# A helical minibinder against the strand face of FlgD

A phenylalanine ringed by charged and polar side chains marks this site on the basal-body rod modification protein FlgD from Maricaulaceae. The 65-residue binder meets it mainly through its second and third helices. All structures and binding effects here are computed, not measured, and may be mistaken.

Target sequence: MEINPLGQALSGLTGSEAGLASGQLADTFDTFLTLLTQQLQNQDPLNPMDSQQFVSQLVEFSSVEQQISQNESLESLLALQAATANMGATDYIGKLATVSSDSAYLAEGFAQWQYGLPQEAASVRMNVVNAQGKTVARLDGETGAGPHMFTWDGKDEAGTVQPNGVYRLEITALDAKDNPIETPIRVTDRVTGVDLSGDEVRIEMGGLAIPIAQVIGVRQAPD

Starting binder: MTLEELLKELAESESFTELGDYMYEASKQAFKMHNKGEITEEELKKILEFLEKIYKKQSKKILNR

The two are predicted to dock like this:
């Protein structure tokens, strides 16, 4: 066996700029699938391939291309892991996803964050920060224990409409002794796509791209 | 869903997950109506205040179960 198929096969699933390096991944994956399929068609159904044998075949196929670089077997395993995650990721499209993120996408005058207070706070201050790190809005937040929603209309402190894009919510919650209270931040939005072009799967929520590892819940959208 | 239907679902939410989802959808619908000129900015603010009141009421109800 001379050709390593797996890392190259996965890039054929994308249309991104990273696809230039990934063109070889698509050919490698197709070759691996062809060989694996032929083995399954010719194998005794009482002797199914286990995961260690699968990994061994992956590494063996990738070894020929590693004559140049020691990083290529790791890239092949990462590409296979990404392909395995991709098999479920397209089911996210059209659903509502909640992610652990302090960033939300402002579009059409609307952005929304959810934050939680594990205990009542003496004060909560919120800053909306643009992609350049500039604070564009400062607000006081709700102080009661439990979940809270912050809906932002996209206007800065002067009332000026801010450009569409990614904005980050910074929250400072303090107790009565001025000790910080942790405030986890989450964002919910409809999933509009899945990006498979990088070394990790990302879901697209409006104009925001989020690593799938940050997804904490996925649910059927209303309607 | 209409804003009226979303308000009803928000008020009947039985979990924080449902509550958050319907709050998101209702808020987004209200902003869409404003952007289309169907409601004024003053009306938008009142709708968002009303949504927040429902959210707080249902959040407390869920916590007390």

Below, residues numbered up to 65 belong to the binder, and all higher numbers, including that phenylalanine, Phe110, belong to the target. Each variant is built on the current lead and compared with it.

## 1. p.Asp21Gln + p.Ser59Glu

With p.Asp21Gln + p.Ser59Glu, predicted affinity is lower than for the starting design. Asp21 in helix 2 packs against Leu96 and forms a salt bridge with Arg219, while Ser59 in helix 3 grazes Pro147. The variant has no reliable placement on the target, and either charge change could be responsible.

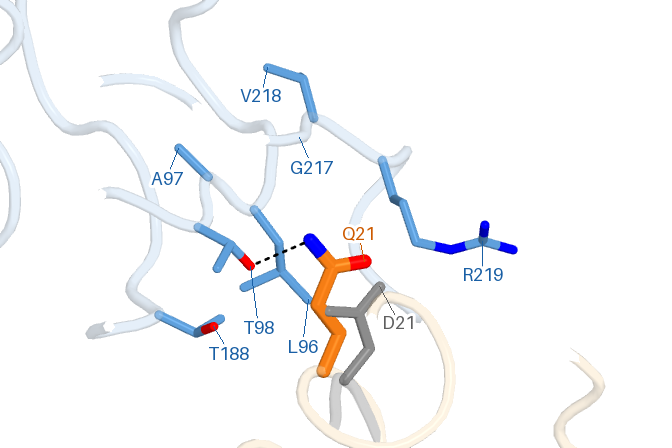
Binder p.Asp21Gln near target Leu96, Thr98 and Arg219, with the old side chain gray, the new one orange and target residues blue. Throughout, dashed lines are the polar contacts of just the one model drawn; some don't hold up in repeat predictions, and the text doesn't count them.

## 2. p.Tyr24Asn + p.Glu25Asn

The pair p.Tyr24Asn + p.Glu25Asn is inferior by the score. In helix 2, Tyr24 lies against Leu96, Phe110, Thr188 and Asp189, hydrogen-bonding to the last, and Glu25 pairs with Arg190 and touches Pro222. Two short amides probably cannot replace a ring and a charge, and the binding mode becomes uncertain.

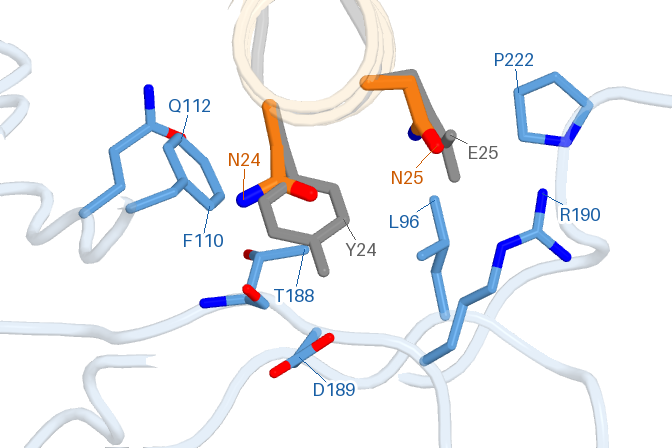
Binder p.Tyr24Asn + p.Glu25Asn laid onto the earlier pose, near target Phe110, Asp189 and Arg190.

## 3. p.Met23Leu + p.Tyr24Thr

Predicted affinity is lower with p.Met23Leu + p.Tyr24Thr. In the current lead, Met23 rests on Met149. Branched leucine may fit there less easily, and threonine lacks the reach of Tyr24, but no dependable pose is available to test either idea.

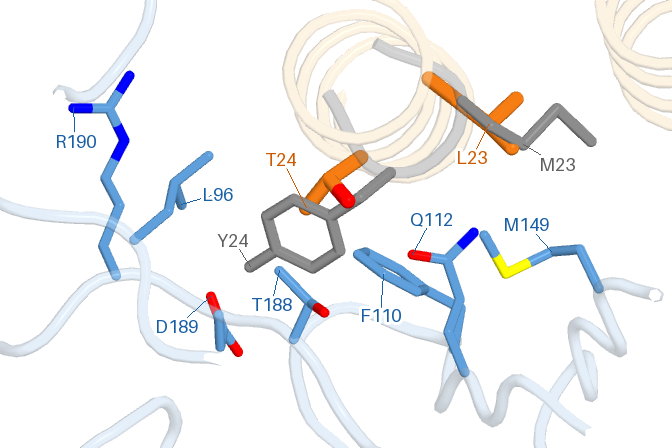
Binder p.Met23Leu + p.Tyr24Thr near target Phe110, Met149 and Asp189.

## 4. p.Tyr24His + p.Phe31Leu

By the score, p.Tyr24His + p.Phe31Leu is inferior. Phe31, two turns beyond Tyr24, covers Gly109, Phe110, Thr151 and Asp153. Shrinking both rings beside Phe110 plausibly removes too much packing surface, and the model cannot place the binder with confidence.

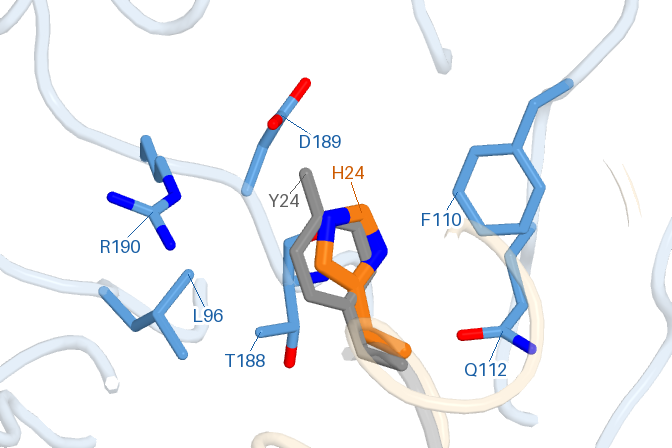
Binder p.Tyr24His near target Leu96, Phe110 and Asp189.

## 5. p.Glu25Ile + p.Phe31Tyr

The combination p.Glu25Ile + p.Phe31Tyr lowers predicted affinity. Isoleucine cannot replace the salt bridge to Arg190, and tyrosine adds a hydroxyl that needs room and a partner. With the pose unresolved, the two costs cannot be separated, and the starting design remains the current lead.

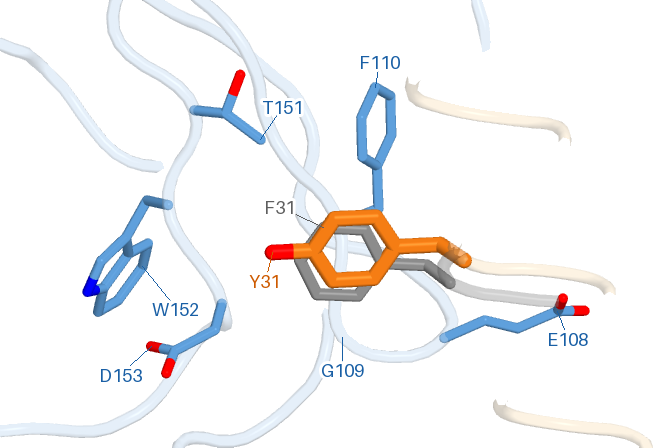
Binder p.Phe31Tyr near target Gly109, Phe110, Thr151 and Asp153.

## 6. p.Thr17Ile + p.Asp21Gln

With p.Thr17Ile + p.Asp21Gln, predicted affinity is much higher, and both mutations are carried forward. The binder shifts, and Ile17 in helix 2 packs against Gly217, whereas threonine touched Arg219. Gln21 gives up the salt bridge but hydrogen-bonds to Thr98 and Arg219 and packs on Leu96 and Thr188.

Glu18 takes over the pairing with Arg219, and Leu6 meets Pro222 as Tyr22 leaves it. Since variant 1 also carries Gln21, its effect appears to depend on the accompanying mutation.

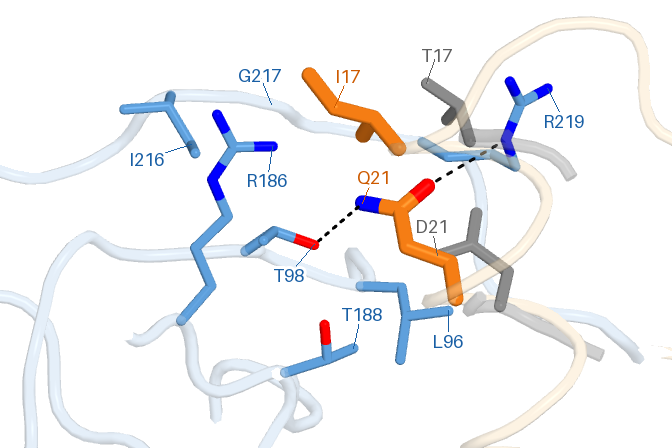
Binder p.Thr17Ile + p.Asp21Gln near target Thr98, Gly217 and Arg219.

## 7. p.Lys32Pro + p.Glu52Gln

The variant p.Lys32Pro + p.Glu52Gln is superior by the score and becomes the current lead. Glu52 in helix 3 sits near the like-charged Glu142, whereas neutral Gln52 hydrogen-bonds to the Met149 backbone. Pro32 in helix 2 only brushes Glu108, replacing a lysine with no stable contact.

Lys28 also leaves the vicinity of Arg190 and pairs with Glu108, while Gln21 loses Leu96. Reduced repulsion is a plausible explanation, though neither mutation is tested alone.

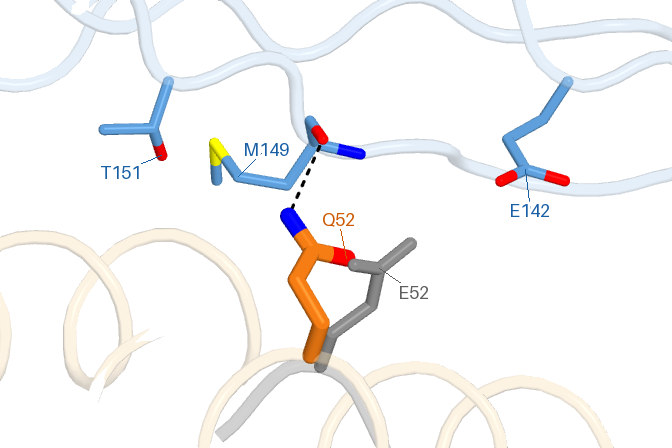
Binder p.Glu52Gln near target Glu142, Met149 and Thr151.

## 8. p.Phe31Asn

On its own, p.Phe31Asn makes predicted affinity much lower. The ring covers Gly109, Phe110 and Thr151 in the current lead, and with asparagine no convincing complex emerges. This patch probably needs a broad nonpolar face.

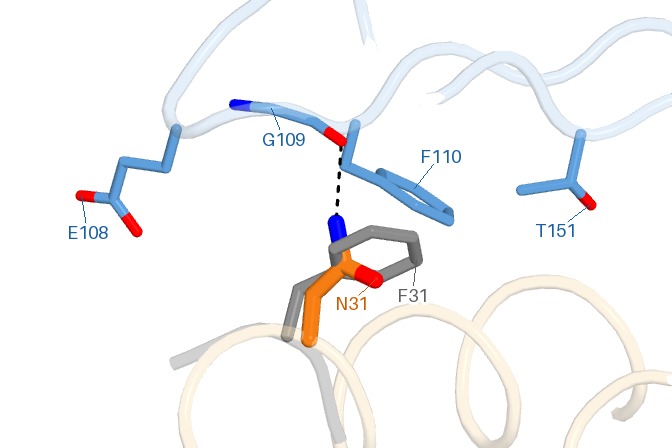
Binder p.Phe31Asn near target Gly109, Phe110 and Thr151.

## 9. p.Glu25Gln + p.Ser59Leu

The score puts p.Glu25Gln + p.Ser59Leu down as far inferior. Glutamine removes the charge that pairs with Arg190, and leucine adds bulk where Ser59 now packs against Pro147. Either could explain why the pose becomes unreliable.

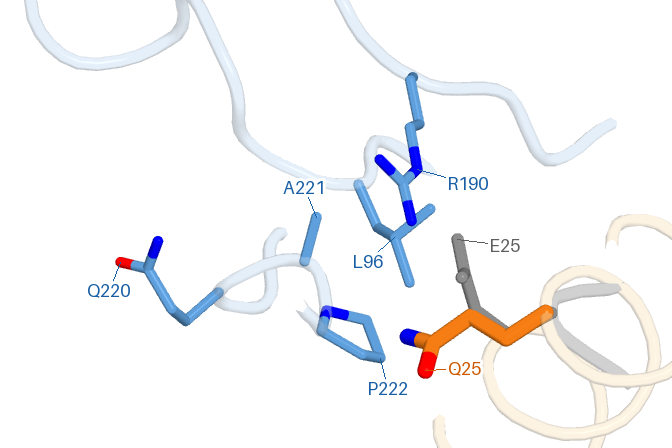
Binder p.Glu25Gln laid onto the earlier pose, near target Leu96, Arg190 and Pro222.

## 10. p.Tyr55Val

Predicted affinity is much lower for p.Tyr55Val. From helix 3, Tyr55 hydrogen-bonds to Gln114 and lies against His148 and Met149. Valine has neither that reach nor a polar tip, which likely explains why the binder finds no well-defined position.

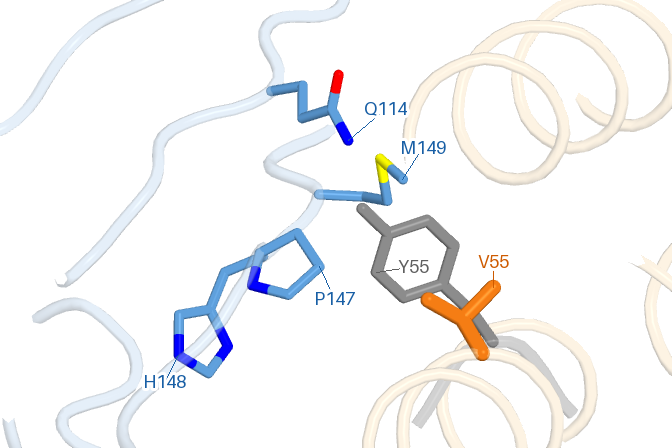
Binder p.Tyr55Val near target Gln114, His148 and Met149.

## 11. p.Lys28Arg + p.Leu63Met

Together, p.Lys28Arg + p.Leu63Met give higher predicted affinity, and both are kept. Near the end of helix 3, Met63 touches Ala145, Gly146 and Pro147, where leucine reached only Gly146. In helix 2, Arg28 keeps the Phe110 contact but trades the Glu108 salt bridge for packing against Arg190. Added packing may outweigh that less favorable charge arrangement, but the credit cannot be divided.

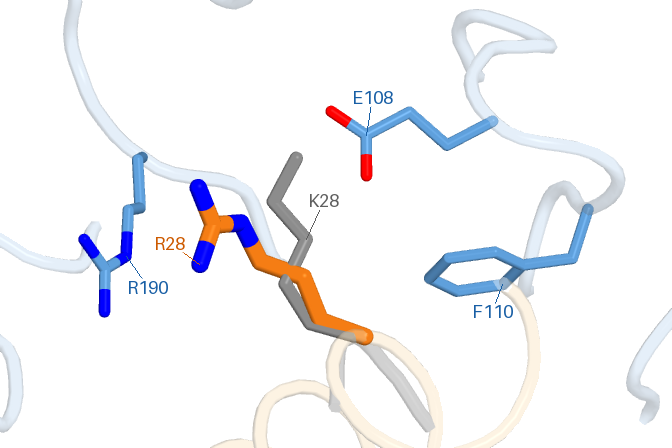
Binder p.Lys28Arg near target Glu108, Phe110 and Arg190.

## 12. p.Glu25Gln

Alone, p.Glu25Gln is inferior by the score. Gln25 still packs on Leu96 and Pro222, but the Arg190 salt bridge disappears. Arg28 also loses Arg190, while Tyr55 gains Pro147. The glutamate's charge seems to matter, perhaps partly by making two neighboring arginines tolerable. The pose survives here, hinting that Leu59 adds to the damage in variant 9, although the backgrounds differ.

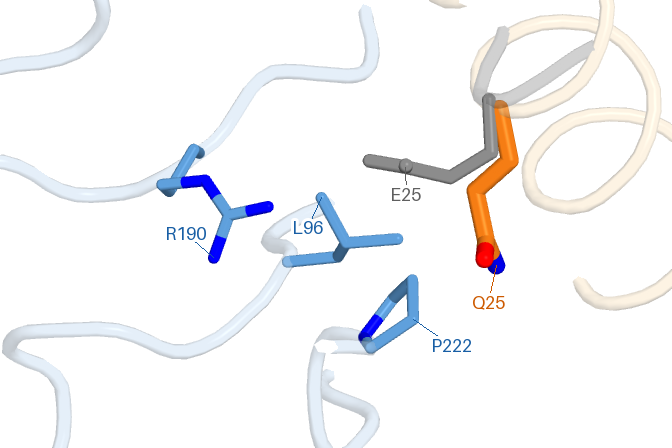
Binder p.Glu25Gln near target Leu96, Arg190 and Pro222.

## 13. p.Leu6Phe + p.Tyr24Lys

With p.Leu6Phe + p.Tyr24Lys, predicted affinity is far lower. Phe6 in helix 1 loses leucine's contact with Pro222. Lys24 keeps Phe110, forms a salt bridge with Asp189 and makes a backbone hydrogen bond to Gln112, but no longer packs on Leu96 or Thr188.

Arg28 gains salt bridges to Glu108 and Asp189, and Gln21 regains Leu96. However, the links from Phe16 to Gln114, Ile17 to Ile216 and Gln21 to Thr98 break. New ion pairs apparently cannot repay the lost fit.

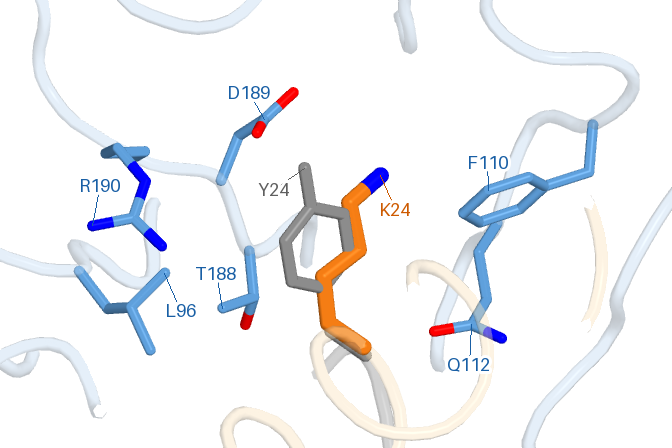
Binder p.Tyr24Lys near target Leu96, Phe110, Thr188 and Asp189.

## 14. p.Tyr22Trp

The mutation p.Tyr22Trp is superior by the score and joins the current lead. Tyr22 in helix 2 packs on Arg219, and tryptophan keeps that contact while also reaching Pro222. The larger ring probably helps by spanning both, since arginine and proline each pack well against aromatic faces.

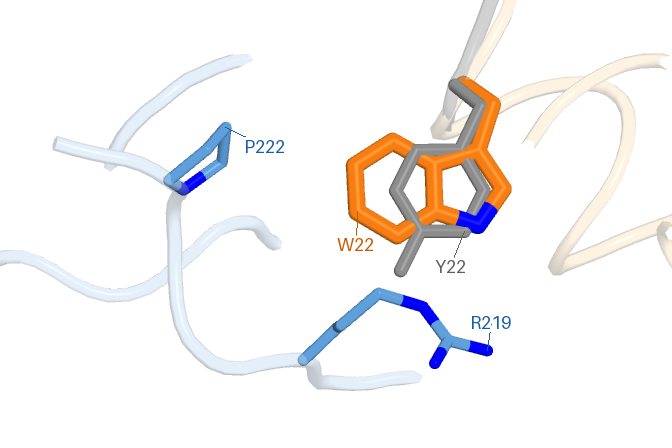
Binder p.Tyr22Trp near target Arg219 and Pro222.

## 15. p.Glu25Asp + p.Arg28Leu

For p.Glu25Asp + p.Arg28Leu, predicted affinity is much lower. The shorter Asp25 keeps Pro222 but loses Leu96 and pairs with Arg219 instead of Arg190. Leu28 packs on Glu108 and Phe110, also leaving Arg190.

Glu18 loses Arg219 and Trp22 loses Pro222, while Tyr24 gains a backbone hydrogen bond to Gln112. Keeping the negative charge at 25 does not preserve the network in this pair, suggesting that length matters too.

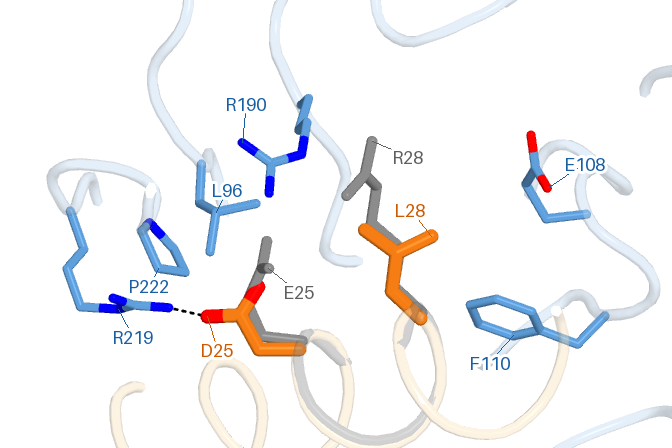
Binder p.Glu25Asp + p.Arg28Leu near target Phe110, Arg190 and Arg219.

## 16. p.Glu41Asp + p.Tyr55Asn

The helix 3 pair p.Glu41Asp + p.Tyr55Asn is inferior by the score. Asp41 loses the salt bridge that glutamate makes with Lys155. Asn55 hydrogen-bonds to the Pro147 backbone but gives up the Gln114 bond and the packing across Pro147, His148 and Met149. Tyr24 gains a backbone bond to Gln112, yet both new side chains seem too short for their old partners.

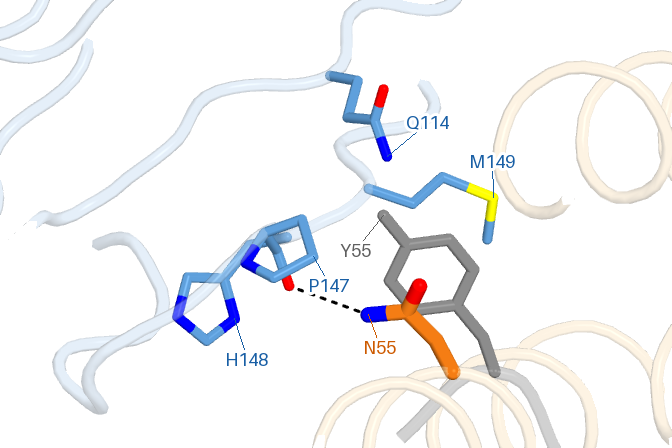
Binder p.Tyr55Asn near target Gln114, Pro147, His148 and Met149.

## The resulting design

The best design is variant 14, carrying p.Thr17Ile + p.Asp21Gln + p.Tyr22Trp + p.Lys28Arg + p.Lys32Pro + p.Glu52Gln + p.Leu63Met. Its predicted affinity is far higher than that of the start, and its interface is modelled with confidence.

Final binder: MTLEELLKELAESESFIELGQWMYEASRQAFPMHNKGEITEEELKKILEFLQKIYKKQSKKIMNR

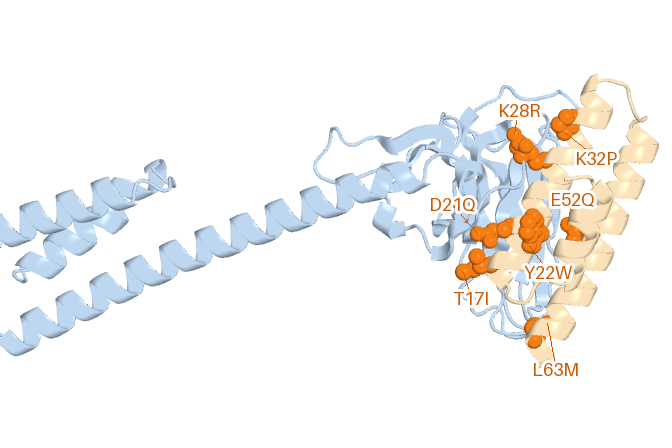
The final complex, with the target pale blue, the binder pale orange and side chains that differ from the start as orange spheres.

## What this target wants

The predictions favor broad aromatic contacts: Tyr24 and Phe31 around Phe110, Tyr55 over Pro147 to Met149, and Trp22 across Arg219 and Pro222. Single mutations support the choices at 22, 31 and 55, whereas Tyr24 is only ever replaced alongside another residue.

Around these rings, they favor glutamate at 25 for Arg190, nonpolar Ile17 against Thr98 and Ile216, and Gln21 bonding to Thr98 and Arg219, with Glu18 supplying the charge for that arginine. Neutral Gln52 near Glu142, Glu41 opposite Lys155 and Arg28 on Phe110 fit the models but are not individually established. Pro32 and Met63 make no firm contact in the final model.

The predictions argue against shrinking the aromatic residues, neutralizing or shortening Glu25, and trading packing for extra salt bridges. More tentatively, they favor keeping position 59 small beside Pro147.